Side-chain recognition of a Bacillota excisionase by a minibinder

The target is an excisionase from Bacillota, with the sequence: MDNGVLAYRALLEKRKEKAPFWEKNVLTVEEAAEYTGIGRTKIRQIIMKGDCPFAVTNGVQVCVIRDKFIDYLDKQFRI

The starting minibinder has the sequence: SPLAREAFLAKKAIARRGRATMRALRRAGRLSPAIRRRFRRLLREARRMEARPGLSHSDRSHFRLMVRRFEALLAQ

A model of the two together, with the target as the first chain:
Amino acid sequence: MDNGVLAYRALLEKRKEKAPFWEKNVLTVEEAAEYTGIGRTKIRQIIMKGDCPFAVTNGVQVCVIRDKFIDYLDKQFRI
Amino acid sequence: SPLAREAFLAKKAIARRGRATMRALRRAGRLSPAIRRRFRRLLREARRMEARPGLSHSDRSHFRLMVRRFEALLAQ
């Protein structure tokens, strides 16, 4: 089993963790939307552009890495 | 963690009040003294939370983003 598959499975386990999403580091798109206030559709559009630094996808499965998502938003800041 | 919950609730409250203040700004068409005072209060609250010891990286960075946004609005 290659290291990429193991790493993705670890992200899925963190995403499925039974904890409030404000305590989780790996989120669904729905949880990321609630955490940030950004709409689900907008988040999916960003992810679908490719080369997204904060999400790992496998087919329909999306793992949003919370720290990286917030860092992305900070870097995109404009008035 | 009690701090993580507190941080999330504070972010929601600041964001909700910020959206309401943005609606007031759009209706008024200008950054009146009253609207400016509301943004200054939100800025102070976001700064207080950003300075809290023990916040996760995500929580601290999110409050920092709010601070930057409110600072930019007030600099107009």

All structures and outcomes described here are computed predictions about the binding interface, not measurements.

The first variant pairs R5I with K12Q in the binder's first helix, where R5 rests on the target's W22 and K12 forms a salt bridge with the target's E34. The pair is strongly disfavored by the calculation, which finds no reliable binding pose. Glutamine cannot preserve the charge pairing, but the share of each mutation is unknown.

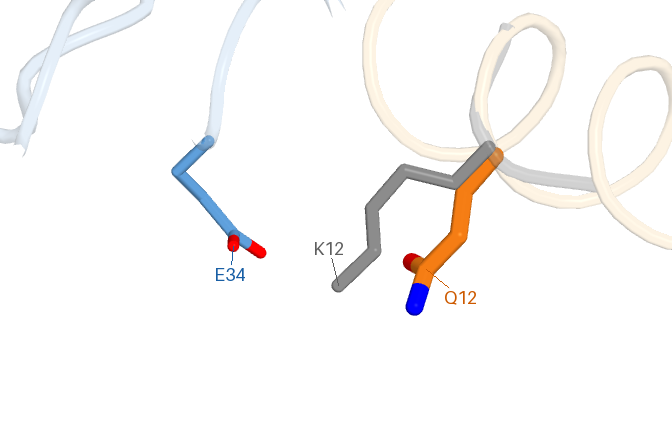
K12Q beside target E34, overlaid on the earlier pose, with the old side chain gray, the new one orange and target residues blue. Dashes in these pictures mark polar contacts in a single prediction; only those that persist from model to model count as bonds in the text.

S58A, in the third helix, removes a hydroxyl from a serine that touches target Y35 and hydrogen-bonds to target R66 and D67. Predicted affinity is lower, and the binder's placement becomes uncertain. Those hydrogen bonds may matter while the surrounding residues are those of the starting design.

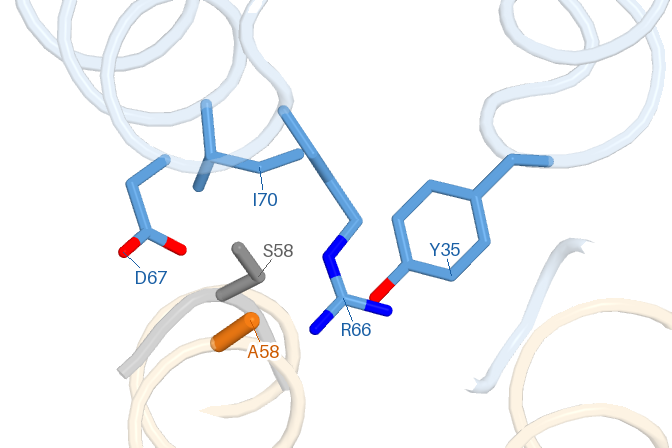
S58A with target Y35, R66, D67 and I70.

F8H, S58T, D59N and A72G are made together. Besides S58, they replace F8, which lies against target F21, W22, E34 and Y35; D59, which hydrogen-bonds to target Y35; and A72, which touches target I79. The modelled interface deteriorates sharply, leaving no dependable pose. Three of the replaced residues meet Y35, so disturbance there is a plausible cause.

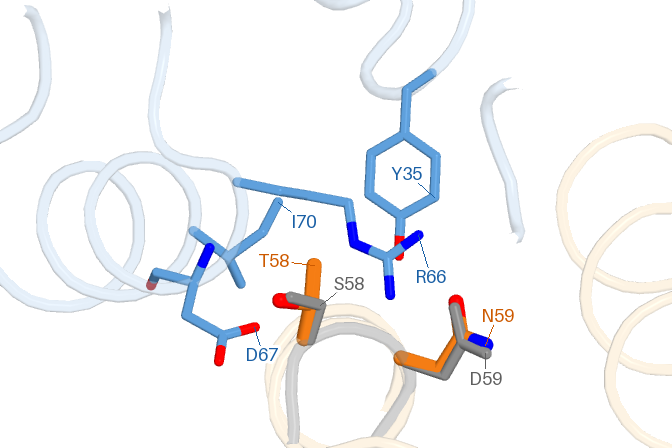
S58T and D59N overlaid on the earlier pose, near target Y35, R66, D67 and I70.

H62L and L65I alter the third helix, where H62 contacts target T36 and I70, and L65 contacts target L73 and F77. The pair is predicted to be advantageous and becomes the best design so far. L62 now lies against Y35 and I70, while I65 adds target D74 to its neighbors. Leucine probably suits this nonpolar patch better than a polar imidazole, though the two mutations are not separated. Elsewhere, binder A4 meets target E23, binder K11 shifts its hydrogen bonding to the backbone of E34 and Y35, and binder S56 loses its bond to R66.

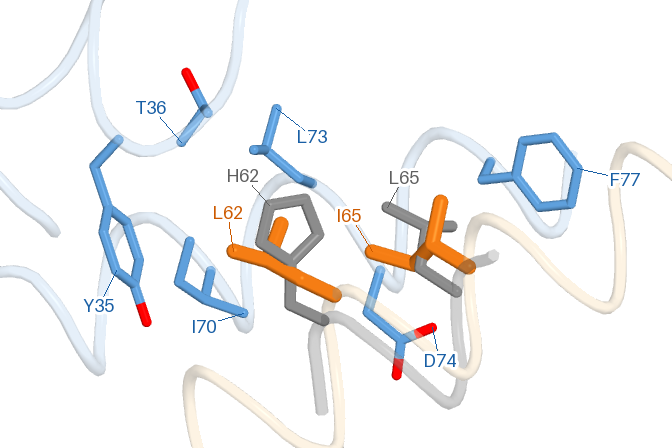
H62L and L65I with target Y35, T36, I70, L73, D74 and F77.

On this new background come F8V, K11R, D59H and R69Y. Binder F8, K11 and D59 all engage target Y35, whereas R69 now has no lasting partner. The combination is predicted to be severely damaging, and no convincing complex emerges. Valine likely covers too little aromatic surface, and histidine lacks aspartate's negative charge.

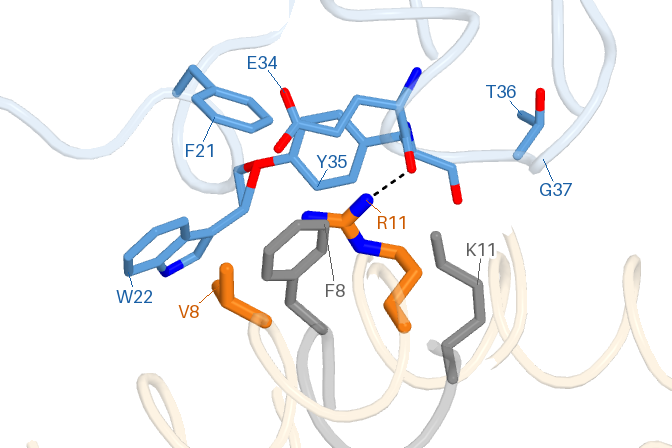
F8V and K11R with target F21, W22, E34, Y35, T36 and G37.

Another variant combines R5V, K11I, S56A and L62F. R5 lies on target W22, K11 bonds to the target backbone, S56 only grazes target R66, and L62 sits against target Y35 and I70. Predicted affinity is much lower, with no settled pose. Isoleucine cannot make K11's side-chain hydrogen bonds, and phenylalanine may crowd position 62.

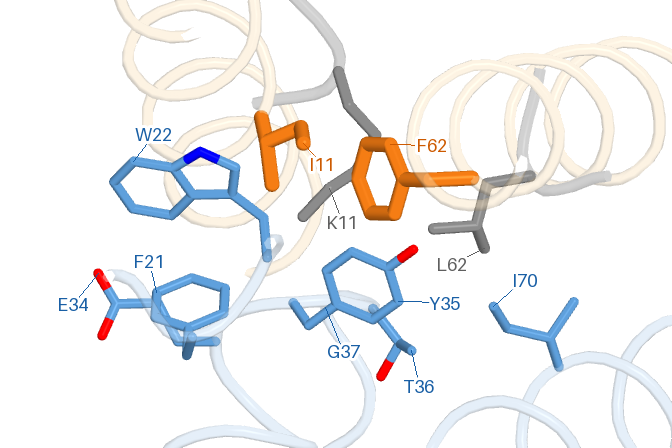
K11I and L62F with target F21, W22, E34, Y35, T36, G37 and I70.

R69K replaces a binder arginine that makes no persistent contact. It is predicted to be tolerated, with essentially no change, and is not kept. The lysine reaches target F77, but this peripheral contact apparently adds little.

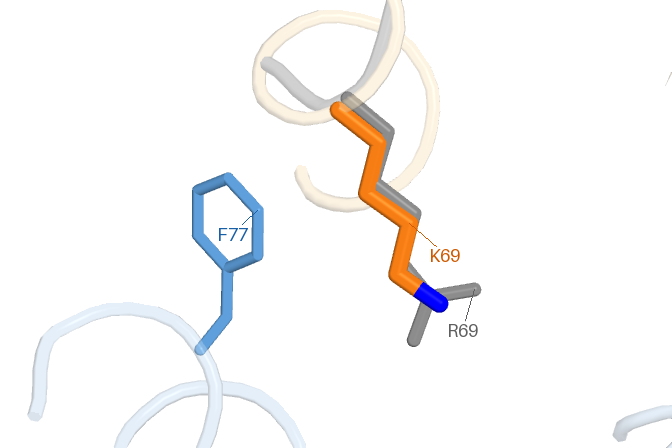
R69K beside target F77.

A4W, H57F, R64Y and I65L come next. A4 touches target E23, H57 hydrogen-bonds to target D71, R64 pairs with target D74, and I65 meets target L73, D74 and F77. The calculation strongly disfavors the set and cannot place the binder with confidence. Two polar partners of target carboxylates become aromatic rings, a likely cost, and tryptophan may be too large at position 4.

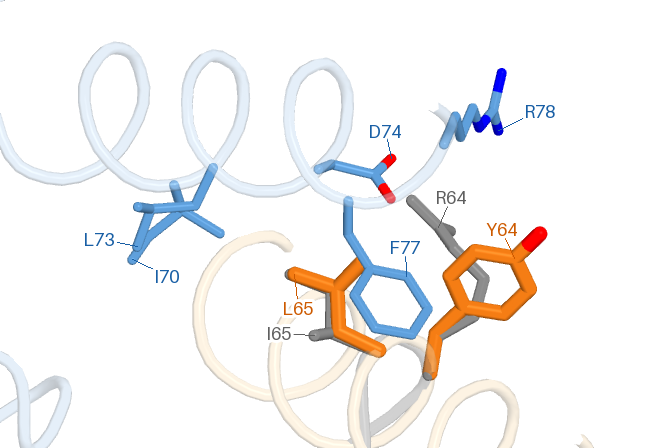
R64Y and I65L overlaid on the earlier pose, near target I70, L73, D74, F77 and R78.

F8A alone removes the ring that spans target F21, W22, E34 and Y35. Predicted affinity is far lower, and the pose is no longer well defined. A methyl group cannot bridge these aromatic side chains, which suggests that F8 anchors the first helix.

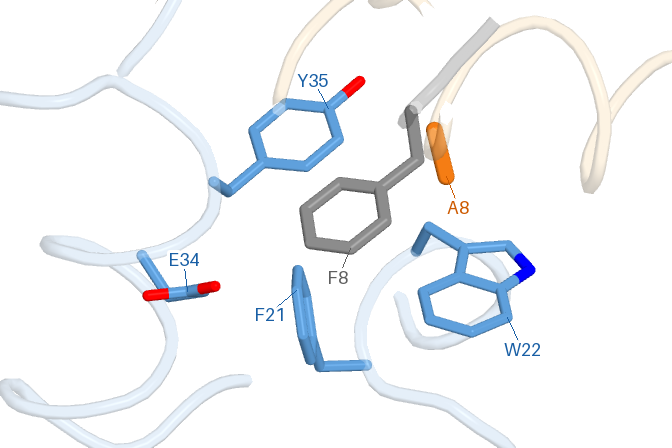
F8A with target F21, W22, E34 and Y35.

R64K changes a binder residue that forms a salt bridge with target D74 while lying near the like-charged target R78. The modelled interface is about as good as before, and arginine stays. Lysine retains the salt bridge and avoids the close approach to R78, so either positive side chain seems to serve.

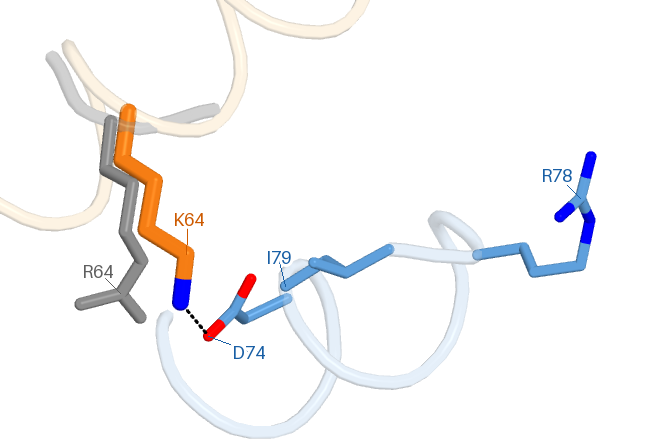
R64K with target D74, R78 and I79.

D59N, now by itself, turns a carboxylate into an amide at a residue that hydrogen-bonds to target Y35 through both side chain and backbone. The mutation is predicted to be highly damaging, and no trustworthy pose remains. Since the shapes are nearly identical, charge is the likely distinction: a carboxylate is the stronger acceptor for a tyrosine hydroxyl.

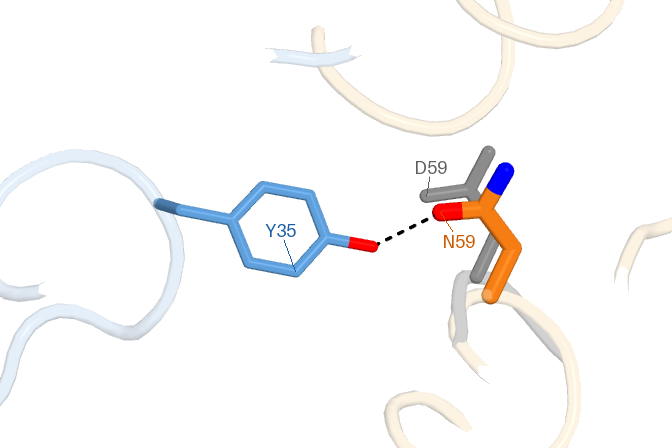
D59N beside target Y35.

A4F and R69Y place rings at A4, which touches target E23, and at the largely unengaged R69. The pair is heavily disfavored by the calculation, with the binder's position left unresolved. Crowding at position 4 is possible, but the contacts do not establish a cause.

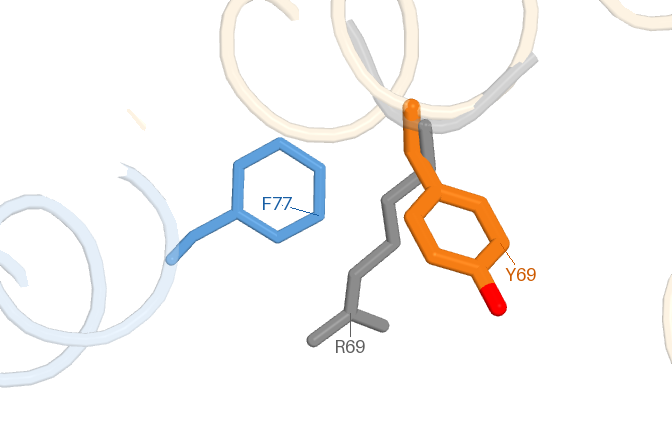
R69Y overlaid on the earlier pose, beside target F77.

S1L, F8W, L62F and R64D affect the binder's S1, whose backbone bonds to target E23, along with F8 on the aromatic cluster, L62 on target Y35 and I70, and R64 opposite target D74. The modelled interface deteriorates greatly and yields no credible pose. Aspartate would be expected to repel D74, and the enlarged side chains may not fit.

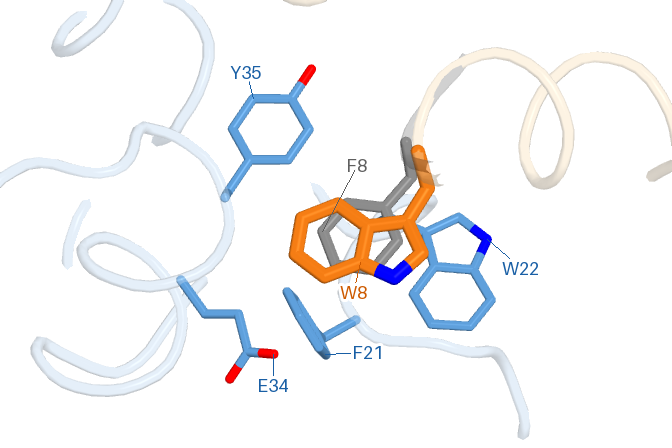
F8W overlaid on the earlier pose, near target F21, W22, E34 and Y35.

A15R lengthens a first-helix residue that has no regular contact with the target. Predicted affinity is higher, making this the best design so far. The arginine reaches target G37, while binder K11 gives up its bond to the backbone of E34. The long side chain probably helps by extending the interface to the loop just beyond target Y35 and T36.

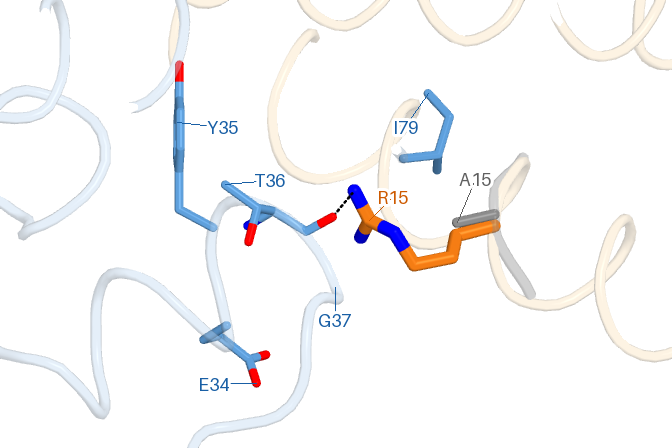
A15R with target E34, Y35, T36, G37 and I79.

R5Y, E50R, S58A and S61T are added to that design. R5 now only brushes target W22, and E50, in the second helix, has no stable target contact. S58 touches target Y35, R66 and I70 and bonds to R66 and D67, while S61 just reaches I70. The set is favored by the calculation and is carried forward. Y5 lies on W22, T61 contacts I70 and D74, A58 keeps its packing without the hydrogen bonds, and R50 stays unengaged. Two backbone-mediated bonds to Y35, from binder K11 and D59, disappear. Added packing may offset these losses, though no single mutation earns the credit. S58A was disfavored alone in the starting design, so its effect may depend on its neighbors or be outweighed here.

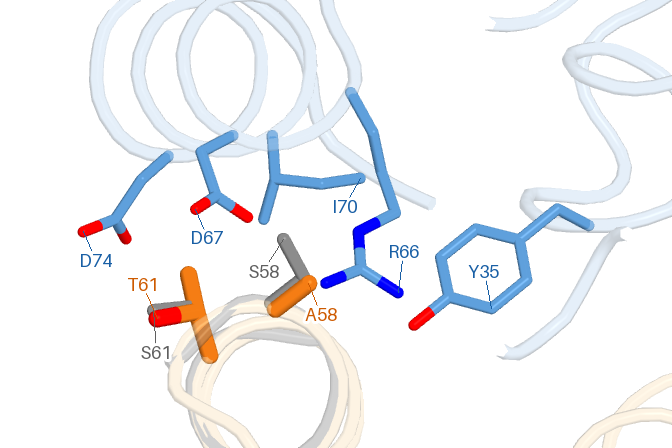
S58A and S61T with target Y35, R66, D67, I70 and D74.

A58M enlarges the binder alanine lying against target Y35, R66 and I70. The modelled interface deteriorates. Methionine touches R66, D67 and I70 but leaves Y35. The binder's first residues gain contacts near the target's N terminus, while binder R15 and R68 lose their bonds to the backbone of target E34 and D74, respectively. The extra bulk appears to shift the binder on its site.

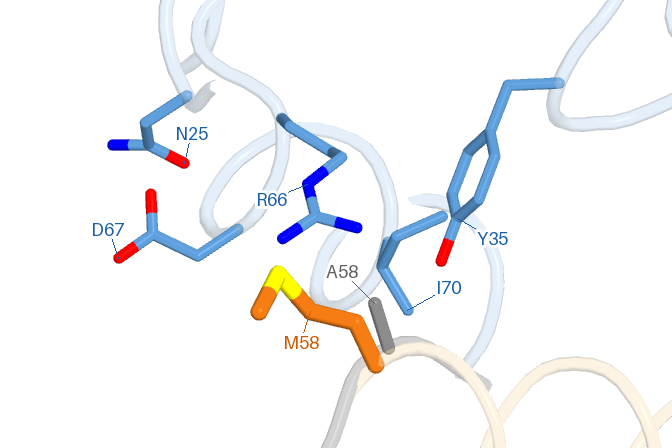
A58M with target N25, Y35, R66, D67 and I70, the old binder overlaid on the new pose.

Y5M, F8N, H57F and A58T replace the binder's Y5 on target W22, F8 on the aromatic cluster, H57 bonded to target D71, and A58 against target Y35, R66 and I70. Predicted affinity is markedly lower. M5 scarcely reaches W22, N8 retains only W22, and F57 has no consistent partner. T58 gains hydrogen bonds to Y35 and R66, but these apparently cannot repay the losses elsewhere.

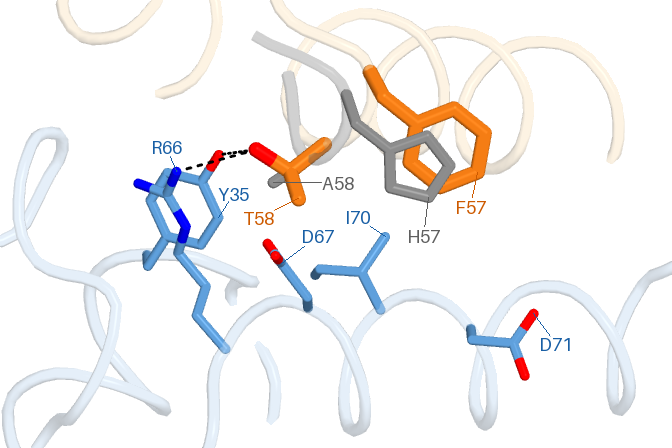
H57F and A58T with target Y35, R66, D67, I70 and D71.

A4G, F8N, L62A and R68K shorten four binder side chains: A4 at target E23, F8 at the aromatic cluster, L62 at target Y35 and I70, and R68, which holds target D74 by a salt bridge and a backbone hydrogen bond. The variant is predicted to be very damaging, and its pose is indeterminate. Losing F8's ring could suffice, so little is learned about the other three.

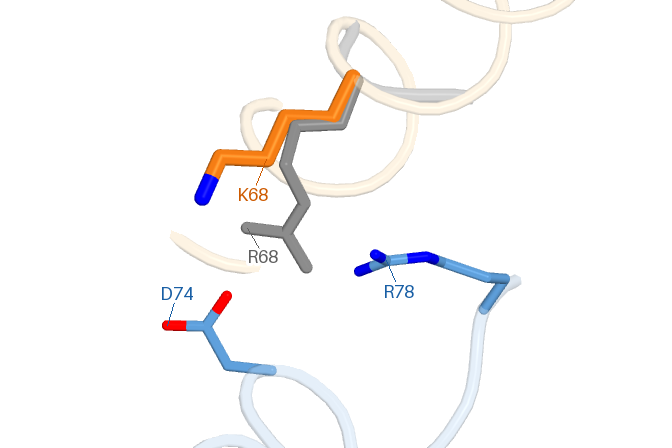
R68K overlaid on the earlier pose, near target D74 and R78.

The best design overall carries R5Y, A15R, E50R, S58A, S61T, H62L and L65I. Its interface is modelled with confidence, and its predicted affinity is much higher than that of the start.

Its sequence is: SPLAYEAFLAKKAIRRRGRATMRALRRAGRLSPAIRRRFRRLLREARRMRARPGLSHADRTLFRIMVRRFEALLAQ

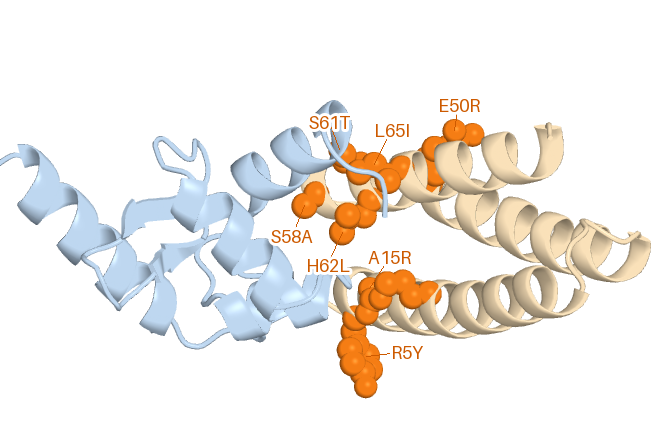
The final complex, with the target pale blue, the binder pale orange and side chains that differ from the start as orange spheres.

The predictions favor a binder that surrounds target Y35. The clearest requirements are phenylalanine at binder position 8, covering target F21, W22 and Y35, and aspartate at 59, hydrogen-bonding to Y35. Arginine at 15 extends the interface to the backbone of target E34 and Y35 and to T36 and G37. With support only from combined mutations, the predictions also favor tyrosine at 5 on W22, and threonine at 61, leucine at 62 and isoleucine at 65 along the target helix bearing I70 and L73.

The favored design meets target carboxylates with complementary groups: K12 at E34, H57 at D71, and R64 and R68 at D74, with lysine tolerated at 64. Position 58 is best kept small, and 69 accepts either arginine or lysine. The predictions argue against shrinking F8, neutralizing D59 or putting methionine at 58 and, less certainly, against large rings at 4 or 62 and a negative charge facing D74.